Substitutions at the interface of a nanobody with a MoaD/ThiS family protein

The surface covered by the binder comprised a patch of β-strands with aromatic, aliphatic and charged side chains, the edge of a neighbouring helix, and a loop near the C terminus. It belonged to a MoaD/ThiS family protein from Syntrophotalea acetylenivorans, and the binder was a nanobody of 125 residues. All complexes described here were modelled, and every binding outcome was a prediction drawn from them rather than a measurement.

Target sequence: MHNTPNTEVRMFGSLHTIRRKRGLDPRVEMYVLPEGISGYALAHELDLPADKIDRVFINNTACSLDELIRPGDKVAFLSPWRPI

Starting nanobody sequence: QVQLVESGGGSVQAGGSLRLSCAASGSTSSIKAFGWFRQAPGKEREGVAALVVEFGATYYADSVKGRFTVSLDNAKNTVYLQMNSLKPEDTALYYCAAIPTELGVSRDPSAYSYWGQGTQVTVSA

Co-folded model of the target and the binder:
Amino acid sequence: MHNTPNTEVRMFGSLHTIRRKRGLDPRVEMYVLPEGISGYALAHELDLPADKIDRVFINNTACSLDELIRPGDKVAFLSPWRPI
Amino acid sequence: QVQLVESGGGSVQAGGSLRLSCAASGSTSSIKAFGWFRQAPGKEREGVAALVVEFGATYYADSVKGRFTVSLDNAKNTVYLQMNSLKPEDTALYYCAAIPTELGVSRDPSAYSYWGQGTQVTVSA
């Protein structure tokens, strides 16, 4: 069984609000395979609207959504700094 | 719960620099983000800069990018706004604000729970 969570994912700003309105936790622990998952693919798996994602932080370092997230990482998705 | 006190405002000629300070006291460990806002006479309050405490992520309005820098001294619970290459249009009452929830940073003033009383910045031609 490979379902033991190994990666913490948090969502901020409008992403936080979107998760709460969907009845979902804006903080999620997930299982990530050893080969990793891109920020884009992880966002898609969490059903996050792409236009509400400004940046991803991997272990407190700002990264592009192309960067791989690996087991044990701490991930944060941040929304754009805009009124809309 | 949280008190914010701005300082460092004043008068300066165009091209000059000022550093604003915002000292936070009270339940400061609950603060997740700081924002700097400004309001010129006859204008709406607008977001200038913001900082997410946990990651140090910074945000700037396009009108101030490259000229203003926001930073945080966690040990002193003080956020700063370094303002360089000041222009007359930067003249405004500057406010510090804070968000205590994991909503994080927002450009919408209504998202901020705590506000300072403001500090005046005047830039003469």

Residues were numbered sequentially along each chain, without an antibody numbering scheme. In the starting design, the nanobody's CDR2 loop lay mainly over the strands. Its E54 formed a salt bridge with target R10, F55 rested against target F12, F57, N60 and A76, and A57 touched target F57. Nanobody T58 and Y59 met target R55, while A50 and Y59 lay against target W81. In CDR3, E102 paired with target R10 and R27, L103 met target G13 and H16, and S106 and R107 engaged the target's C-terminal loop. Each variant was made from, and compared with, the best design up to that point, termed the template.

The first variant combined A57→L in CDR2 with R107→L in CDR3, and predicted binding was reduced. In the template, A57 touched target F57 and R107 lay along target W81, R82 and P83. The variant could not be placed reliably on the target, so its contacts were unknown, and the loss could not be assigned to either leucine.

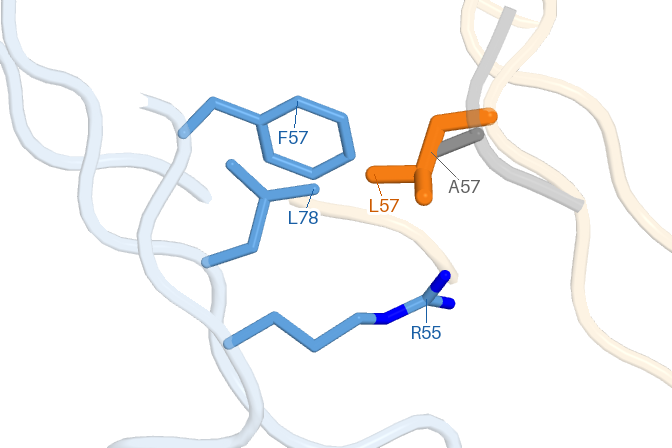
A57→L laid onto the template's pose near target R55, F57 and L78, with the old side chain gray, the new one orange and target residues blue, as in all close-ups. These views use one predicted model apiece and draw its polar contacts as dashes; the description keeps to bonds found in a majority of the models.

With R107→K alone, predicted binding was essentially unchanged, and the template was retained. Lysine still lay against target W81 and R82, although it no longer reached P83. A long, positively charged side chain can rest against a tryptophan ring, which may explain why lysine could stand in for arginine.

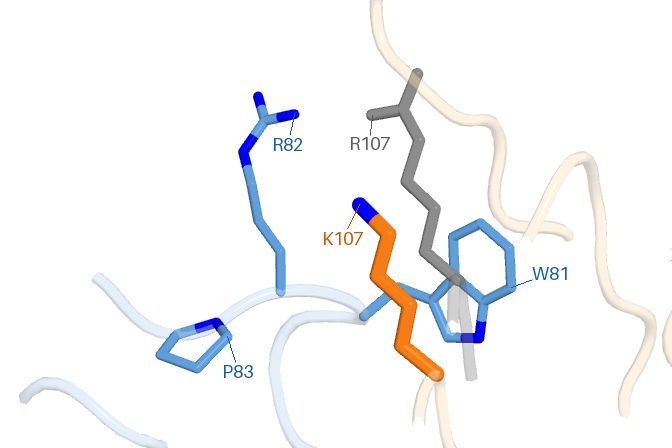
R107→K beside target W81, R82 and P83.

The CDR3 substitution E102→N made the nanobody less likely to bind, by the model. The glutamate had formed salt bridges with target R10 and R27, which a shorter, neutral asparagine could not reproduce. Lost reach or charge was a plausible cause, but no dependable pose emerged to confirm it.

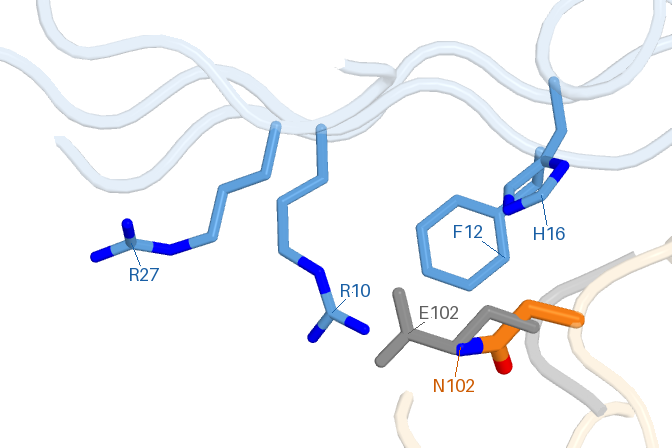
E102→N with target R10, F12, H16 and R27.

On introducing A57→Y in CDR2, the modelled interface improved. Whereas alanine had touched only target F57, tyrosine lay against both F57 and L78 and formed hydrogen bonds with target D54 and R55. A ring with a polar tip appeared well suited to a hydrophobic patch bordered by charges. Elsewhere, nanobody R107 gained a hydrogen bond to the backbone of target W81, while T58 and Y59 lost their contacts with target R55, and E102 its salt bridge with target R10. This variant became the template.

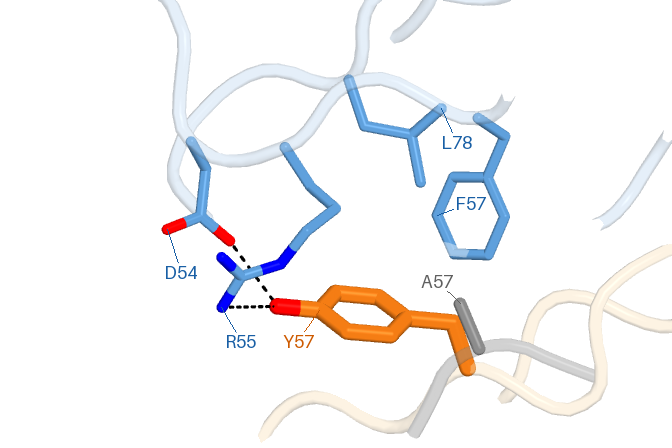
A57→Y among target D54, R55, F57 and L78.

S106→E in CDR3 left predicted binding about where it was. The backbone hydrogen bond from this position to target W81 persisted, as might be expected of a main-chain interaction, and the glutamate also touched target S14 and bonded to its backbone. Nanobody E102 gained contacts with target F12 and G13, and V105 a backbone hydrogen bond to target W81. These additions brought no evident benefit, and serine was kept.

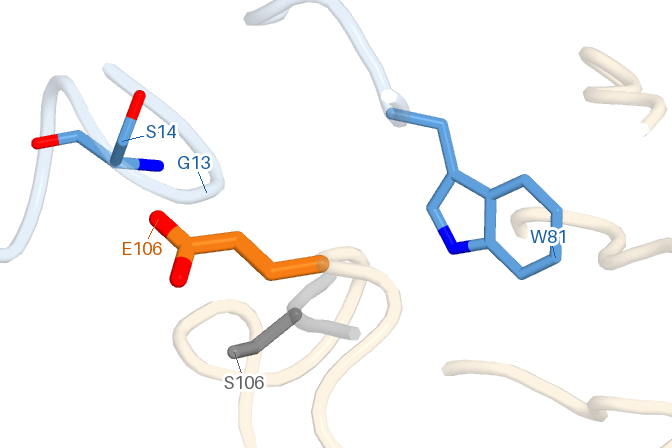
S106→E near target G13, S14 and W81.

Predicted binding fell when Y112→R was introduced in CDR3. The tyrosine had only grazed target W81, and the variant had no well-defined position on the target. So small a contact did not explain the loss, although the ring may have helped to support the nanobody's own loop.

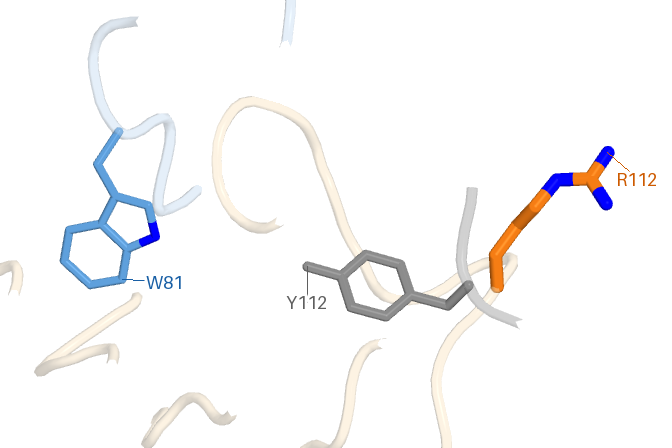
Y112→R next to target W81.

Pairing F55→M in CDR2 with G104→L in CDR3 caused the modelled interface to deteriorate sharply. F55 had been seated among target F12, F57, N60, A76 and L78, whereas G104 lightly brushed target F12 and G13. Methionine may have filled the aromatic site poorly, or leucine may have crowded a turn that needed glycine. With both changed and no reliable pose, these possibilities could not be separated.

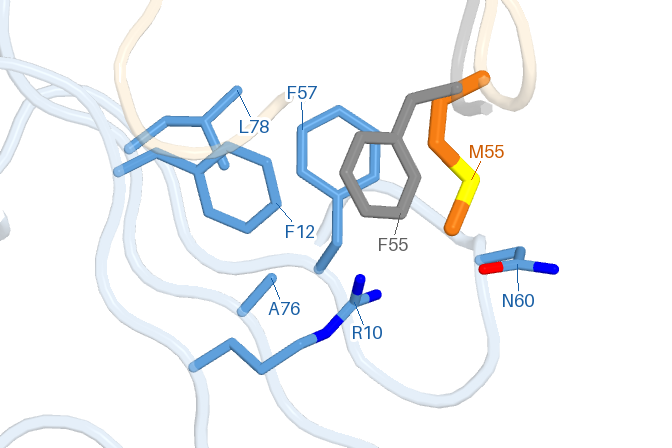
F55→M laid onto the template's pose among target R10, F12, F57, N60, A76 and L78.

The R107→I variant was less likely to bind, by the model, and its placement was uncertain. Arginine had run along target W81, R82 and P83 and donated a hydrogen bond to the W81 backbone. Isoleucine is shorter, branched and uncharged, and its failure to match lysine suggested that hydrophobic bulk was not enough here.

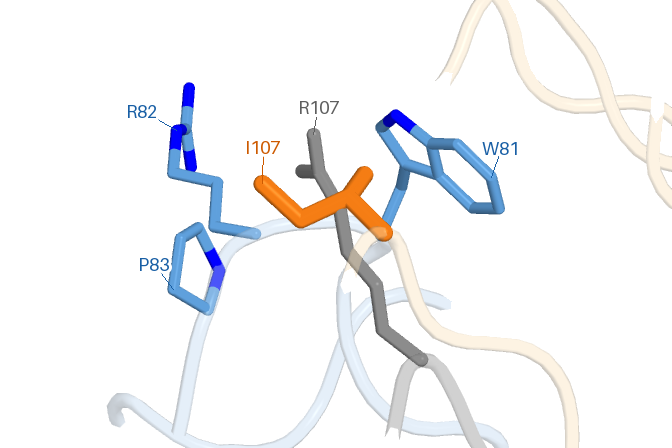
R107→I beside target W81, R82 and P83.

With V105→I in CDR3, predicted binding was improved. Valine had made only glancing contact with target G13 and W81, but isoleucine settled against W81, and nanobody L103 came to rest on target G13. The extra methylene group probably filled a small gap while preserving the branched shape of the side chain. The substitution was carried into the template.

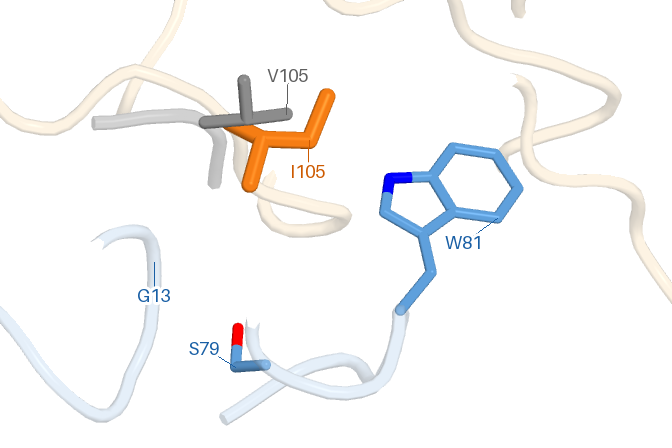
V105→I with target G13, S79 and W81.

E102→D greatly reduced predicted binding. In this template the glutamate only skimmed target H16, and aspartate made no lasting contact. Nanobody Y57 regained a hydrogen bond to target R55, but F55 lost touch with target L78, Y59 with target P80, and L103 with target G13. The direct contacts of position 102 hardly accounted for so large an effect. Since asparagine had also been unfavourable, the length of glutamate may have mattered to the seating of the loops, and charge alone was evidently insufficient.

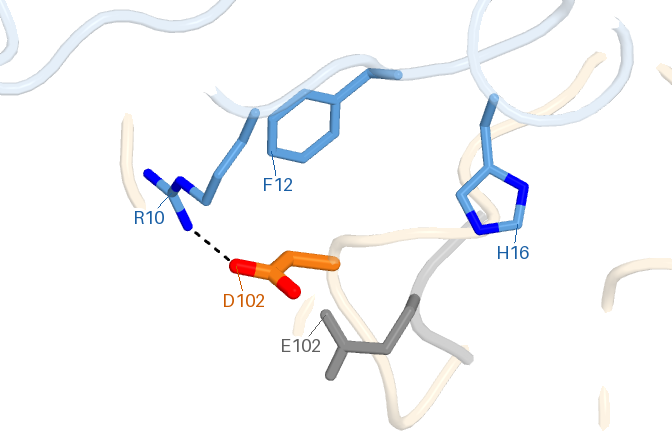
E102→D near target R10, F12 and H16.

After Y59→E in CDR2, the nanobody was far less likely to bind, by the model. The tyrosine had lain against target P80 and W81 and formed a hydrogen bond with the backbone of target S79. No convincing complex was obtained with glutamate, which presumably offered neither a flat surface for the proline and tryptophan rings nor a donor for the backbone carbonyl.

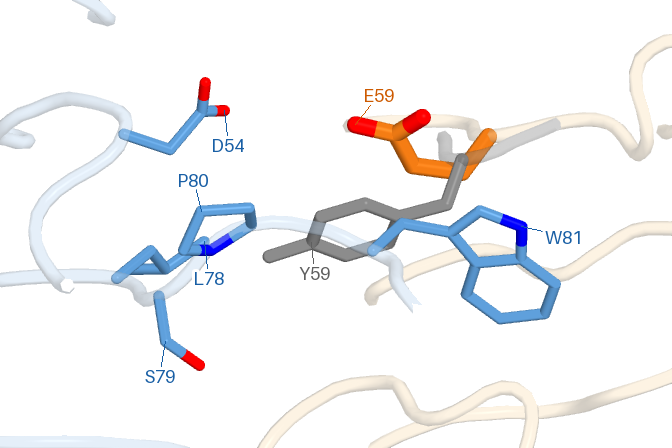
Y59→E with target D54, L78, S79, P80 and W81.

The modelled interface deteriorated when I105→V was combined with R107→Q. Valine only brushed target G13, S79 and W81, in place of the firmer contact of isoleucine with W81, and nanobody L103 slipped off target G13. Glutamine still lay along target W81, R82 and P83 but lacked arginine's hydrogen bond to the W81 backbone. The reversion undid an earlier gain and probably contributed, although the share of each substitution was unresolved.

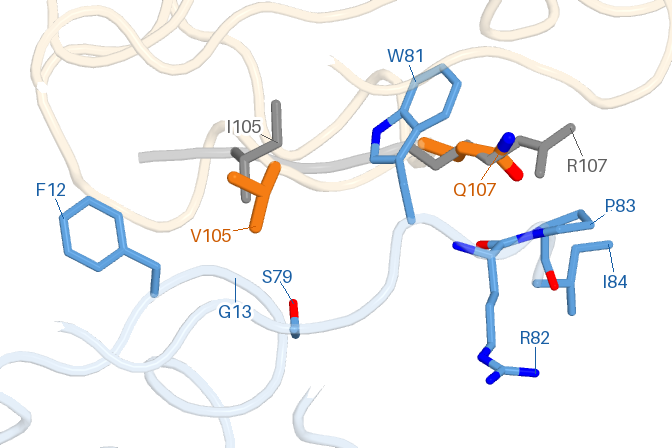
I105→V and R107→Q with target F12, G13, S79, W81, R82, P83 and I84.

R107→I was then made in the template carrying I105, and predicted binding was greatly reduced. Again no trustworthy pose replaced the arginine's hydrogen bond and its contacts along target W81, R82 and P83. Better packing from position 105 against the same tryptophan therefore did not appear to make the long, charged side chain dispensable.

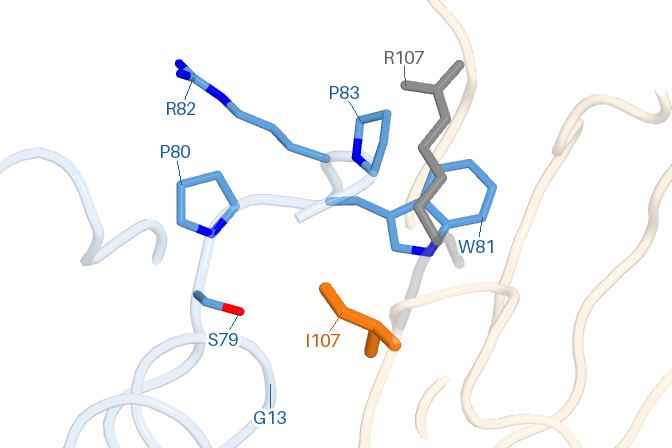
R107→I laid onto the template's pose near target G13, S79, P80, W81, R82 and P83.

A single substitution in CDR2, F55→V, made binding much less likely in the model, which found no settled arrangement for the complex. The phenylalanine had spanned target F12, F57, N60, A76 and L78. Valine is also hydrophobic but much smaller, so this site probably required the area and reach of a ring as well as nonpolar character.

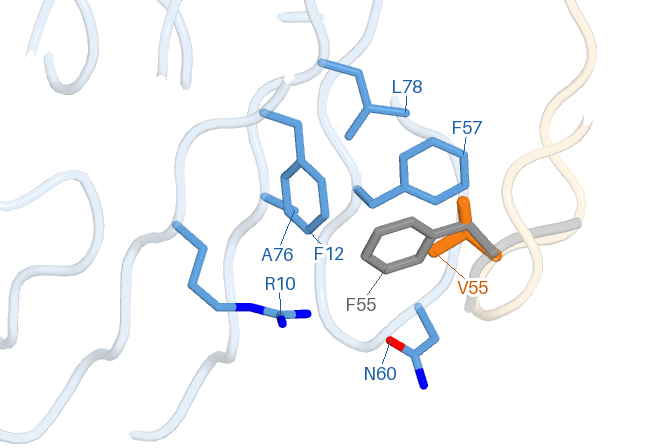
F55→V laid onto the template's pose among target R10, F12, F57, N60, A76 and L78.

E54→P together with Y57→K, both in CDR2, led to a severe deterioration of the modelled interface. E54 had formed the salt bridge with target R10, while Y57 had bonded to target D54 and lain against target R55, F57 and L78. Proline removed the charge and would constrain the loop, and lysine replaced the ring with a positive group near target R55. Either could have been responsible, and the pose was too uncertain to inspect.

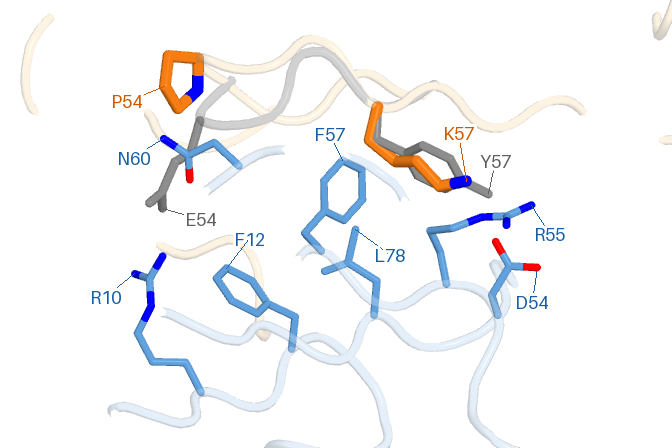
Y57→K and E54→P laid onto the template's pose near target R10, F12, D54, R55, F57, N60 and L78.

When A33→S in CDR1 was combined with L103→R in CDR3, predicted binding was greatly improved. Position 33 made no persistent target contact as either residue. Arginine at 103 kept the main-chain hydrogen bond with target G13 and the contact with target H16, but gave up leucine's packing against G13, while nanobody I105 gained contact with target L78. These modest shifts did not explain the size of the gain. Arginine may have suited an exposed edge of the interface, or serine may have steadied the loops, but neither was tested alone. Both entered the template.

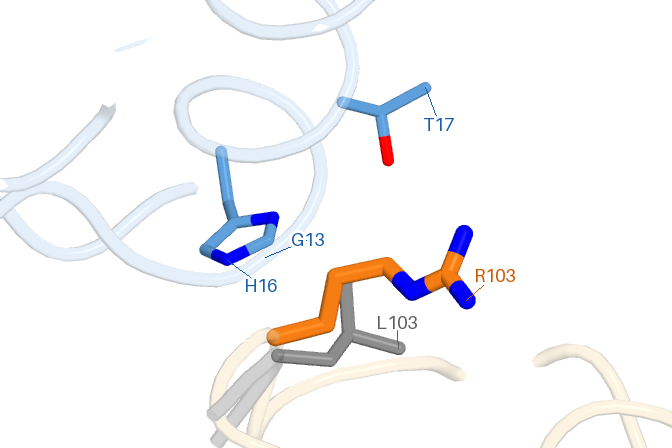
L103→R beside target G13, H16 and T17.

The CDR2 pair E54→D and Y57→Q left the nanobody far less likely to bind, by the model. Aspartate preserved the salt bridge with target R10. Glutamine bonded to target R55 and still touched target F57 and L78, but lost tyrosine's hydrogen bond and packing with target D54. Nanobody E102 gained contacts with target R10, F12 and G13, whereas Y59 left target P80, and R103 and R107 lost their hydrogen bonds to the backbones of target G13 and W81, respectively. The shorter side chains appeared to have shifted the whole interface, though neither could be singled out.

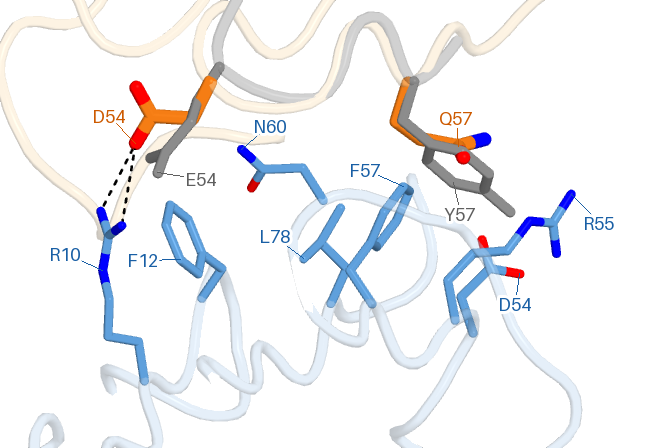
Y57→Q and E54→D with target R10, F12, D54, R55, F57, N60 and L78.

With Y59→W in CDR2 and R103→H in CDR3, predicted binding dropped steeply, and no pose could be trusted. Y59 had bonded to the backbone of target S79 and rested on target P80 and W81, while R103 had met target G13 and H16. Tryptophan is bulkier than tyrosine and lacks its hydroxyl, and histidine is shorter than arginine and mostly neutral. The contribution of each remained unknown.

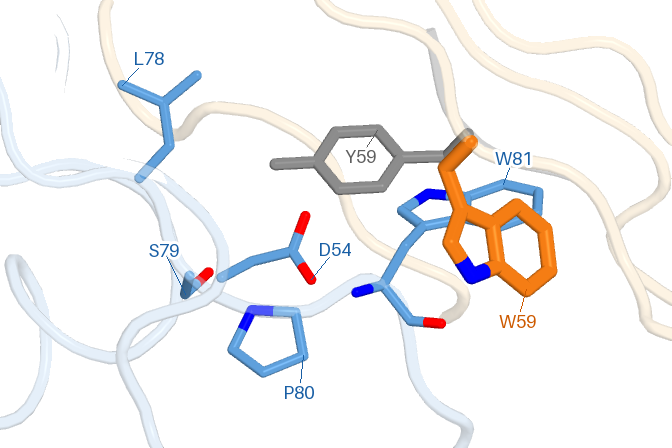
Y59→W laid onto the template's pose near target D54, L78, S79, P80 and W81.

R107→Q on its own reduced predicted binding. Glutamine kept the hydrogen bond to the backbone of target W81 and the contacts with W81 and R82, but lost target P83, while nanobody I105 gained contact with target G13. Lysine had also lost P83 without apparent cost, albeit in an earlier template, so the missing positive charge seemed the likelier cause. The template was retained.

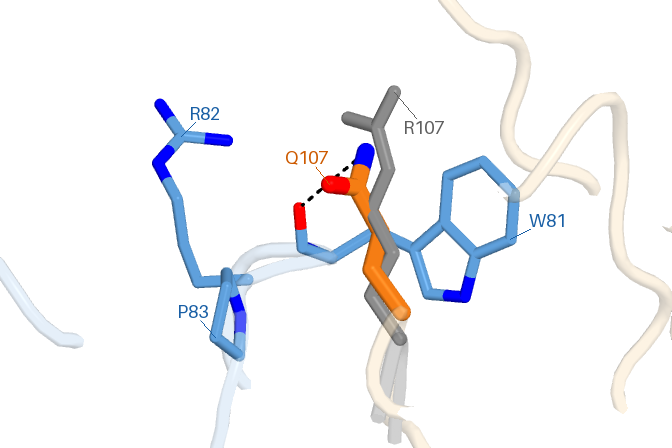
R107→Q beside target W81, R82 and P83.

The best design overall carried A33→S, A57→Y, L103→R and V105→I. Its predicted binding was far better than that of the starting design, and its interface was modelled with confidence.

Final nanobody sequence: QVQLVESGGGSVQAGGSLRLSCAASGSTSSIKSFGWFRQAPGKEREGVAALVVEFGYTYYADSVKGRFTVSLDNAKNTVYLQMNSLKPEDTALYYCAAIPTERGISRDPSAYSYWGQGTQVTVSA

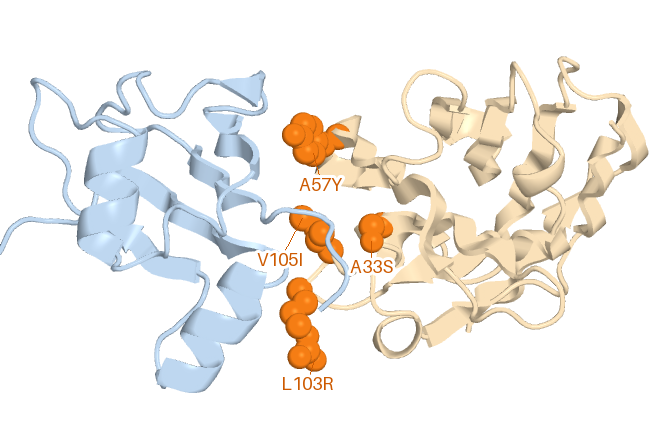
The whole final complex, with the target pale blue, the nanobody pale orange and the side chains that differ from the start shown as orange spheres.

Taken together, the predictions favoured aromatic CDR2 side chains over the target's strands and adjoining loop. These were phenylalanine at nanobody position 55 against target F12, F57, A76 and L78, tyrosine at 57 to cover target F57 and L78 while bonding to D54, and tyrosine at 59 against target S79, P80 and W81. Nanobody E54 supplied an acidic partner for target R10, although it was never varied alone. In CDR3, the predictions favoured isoleucine at 105, which finally lay against target F12 and L78, and a long, positively charged residue at 107 along target W81 and R82. Arginine at 103, beside target G13 and H16, was favoured in combination with serine at 33, while position 106 bonded through its backbone and tolerated glutamate.

The models disfavoured a small side chain at nanobody position 55, an acidic one at 59, and isoleucine or glutamine at 107. They also argued against shortening E102 or replacing Y112 with arginine, even though these residues could make very little direct contact with the target.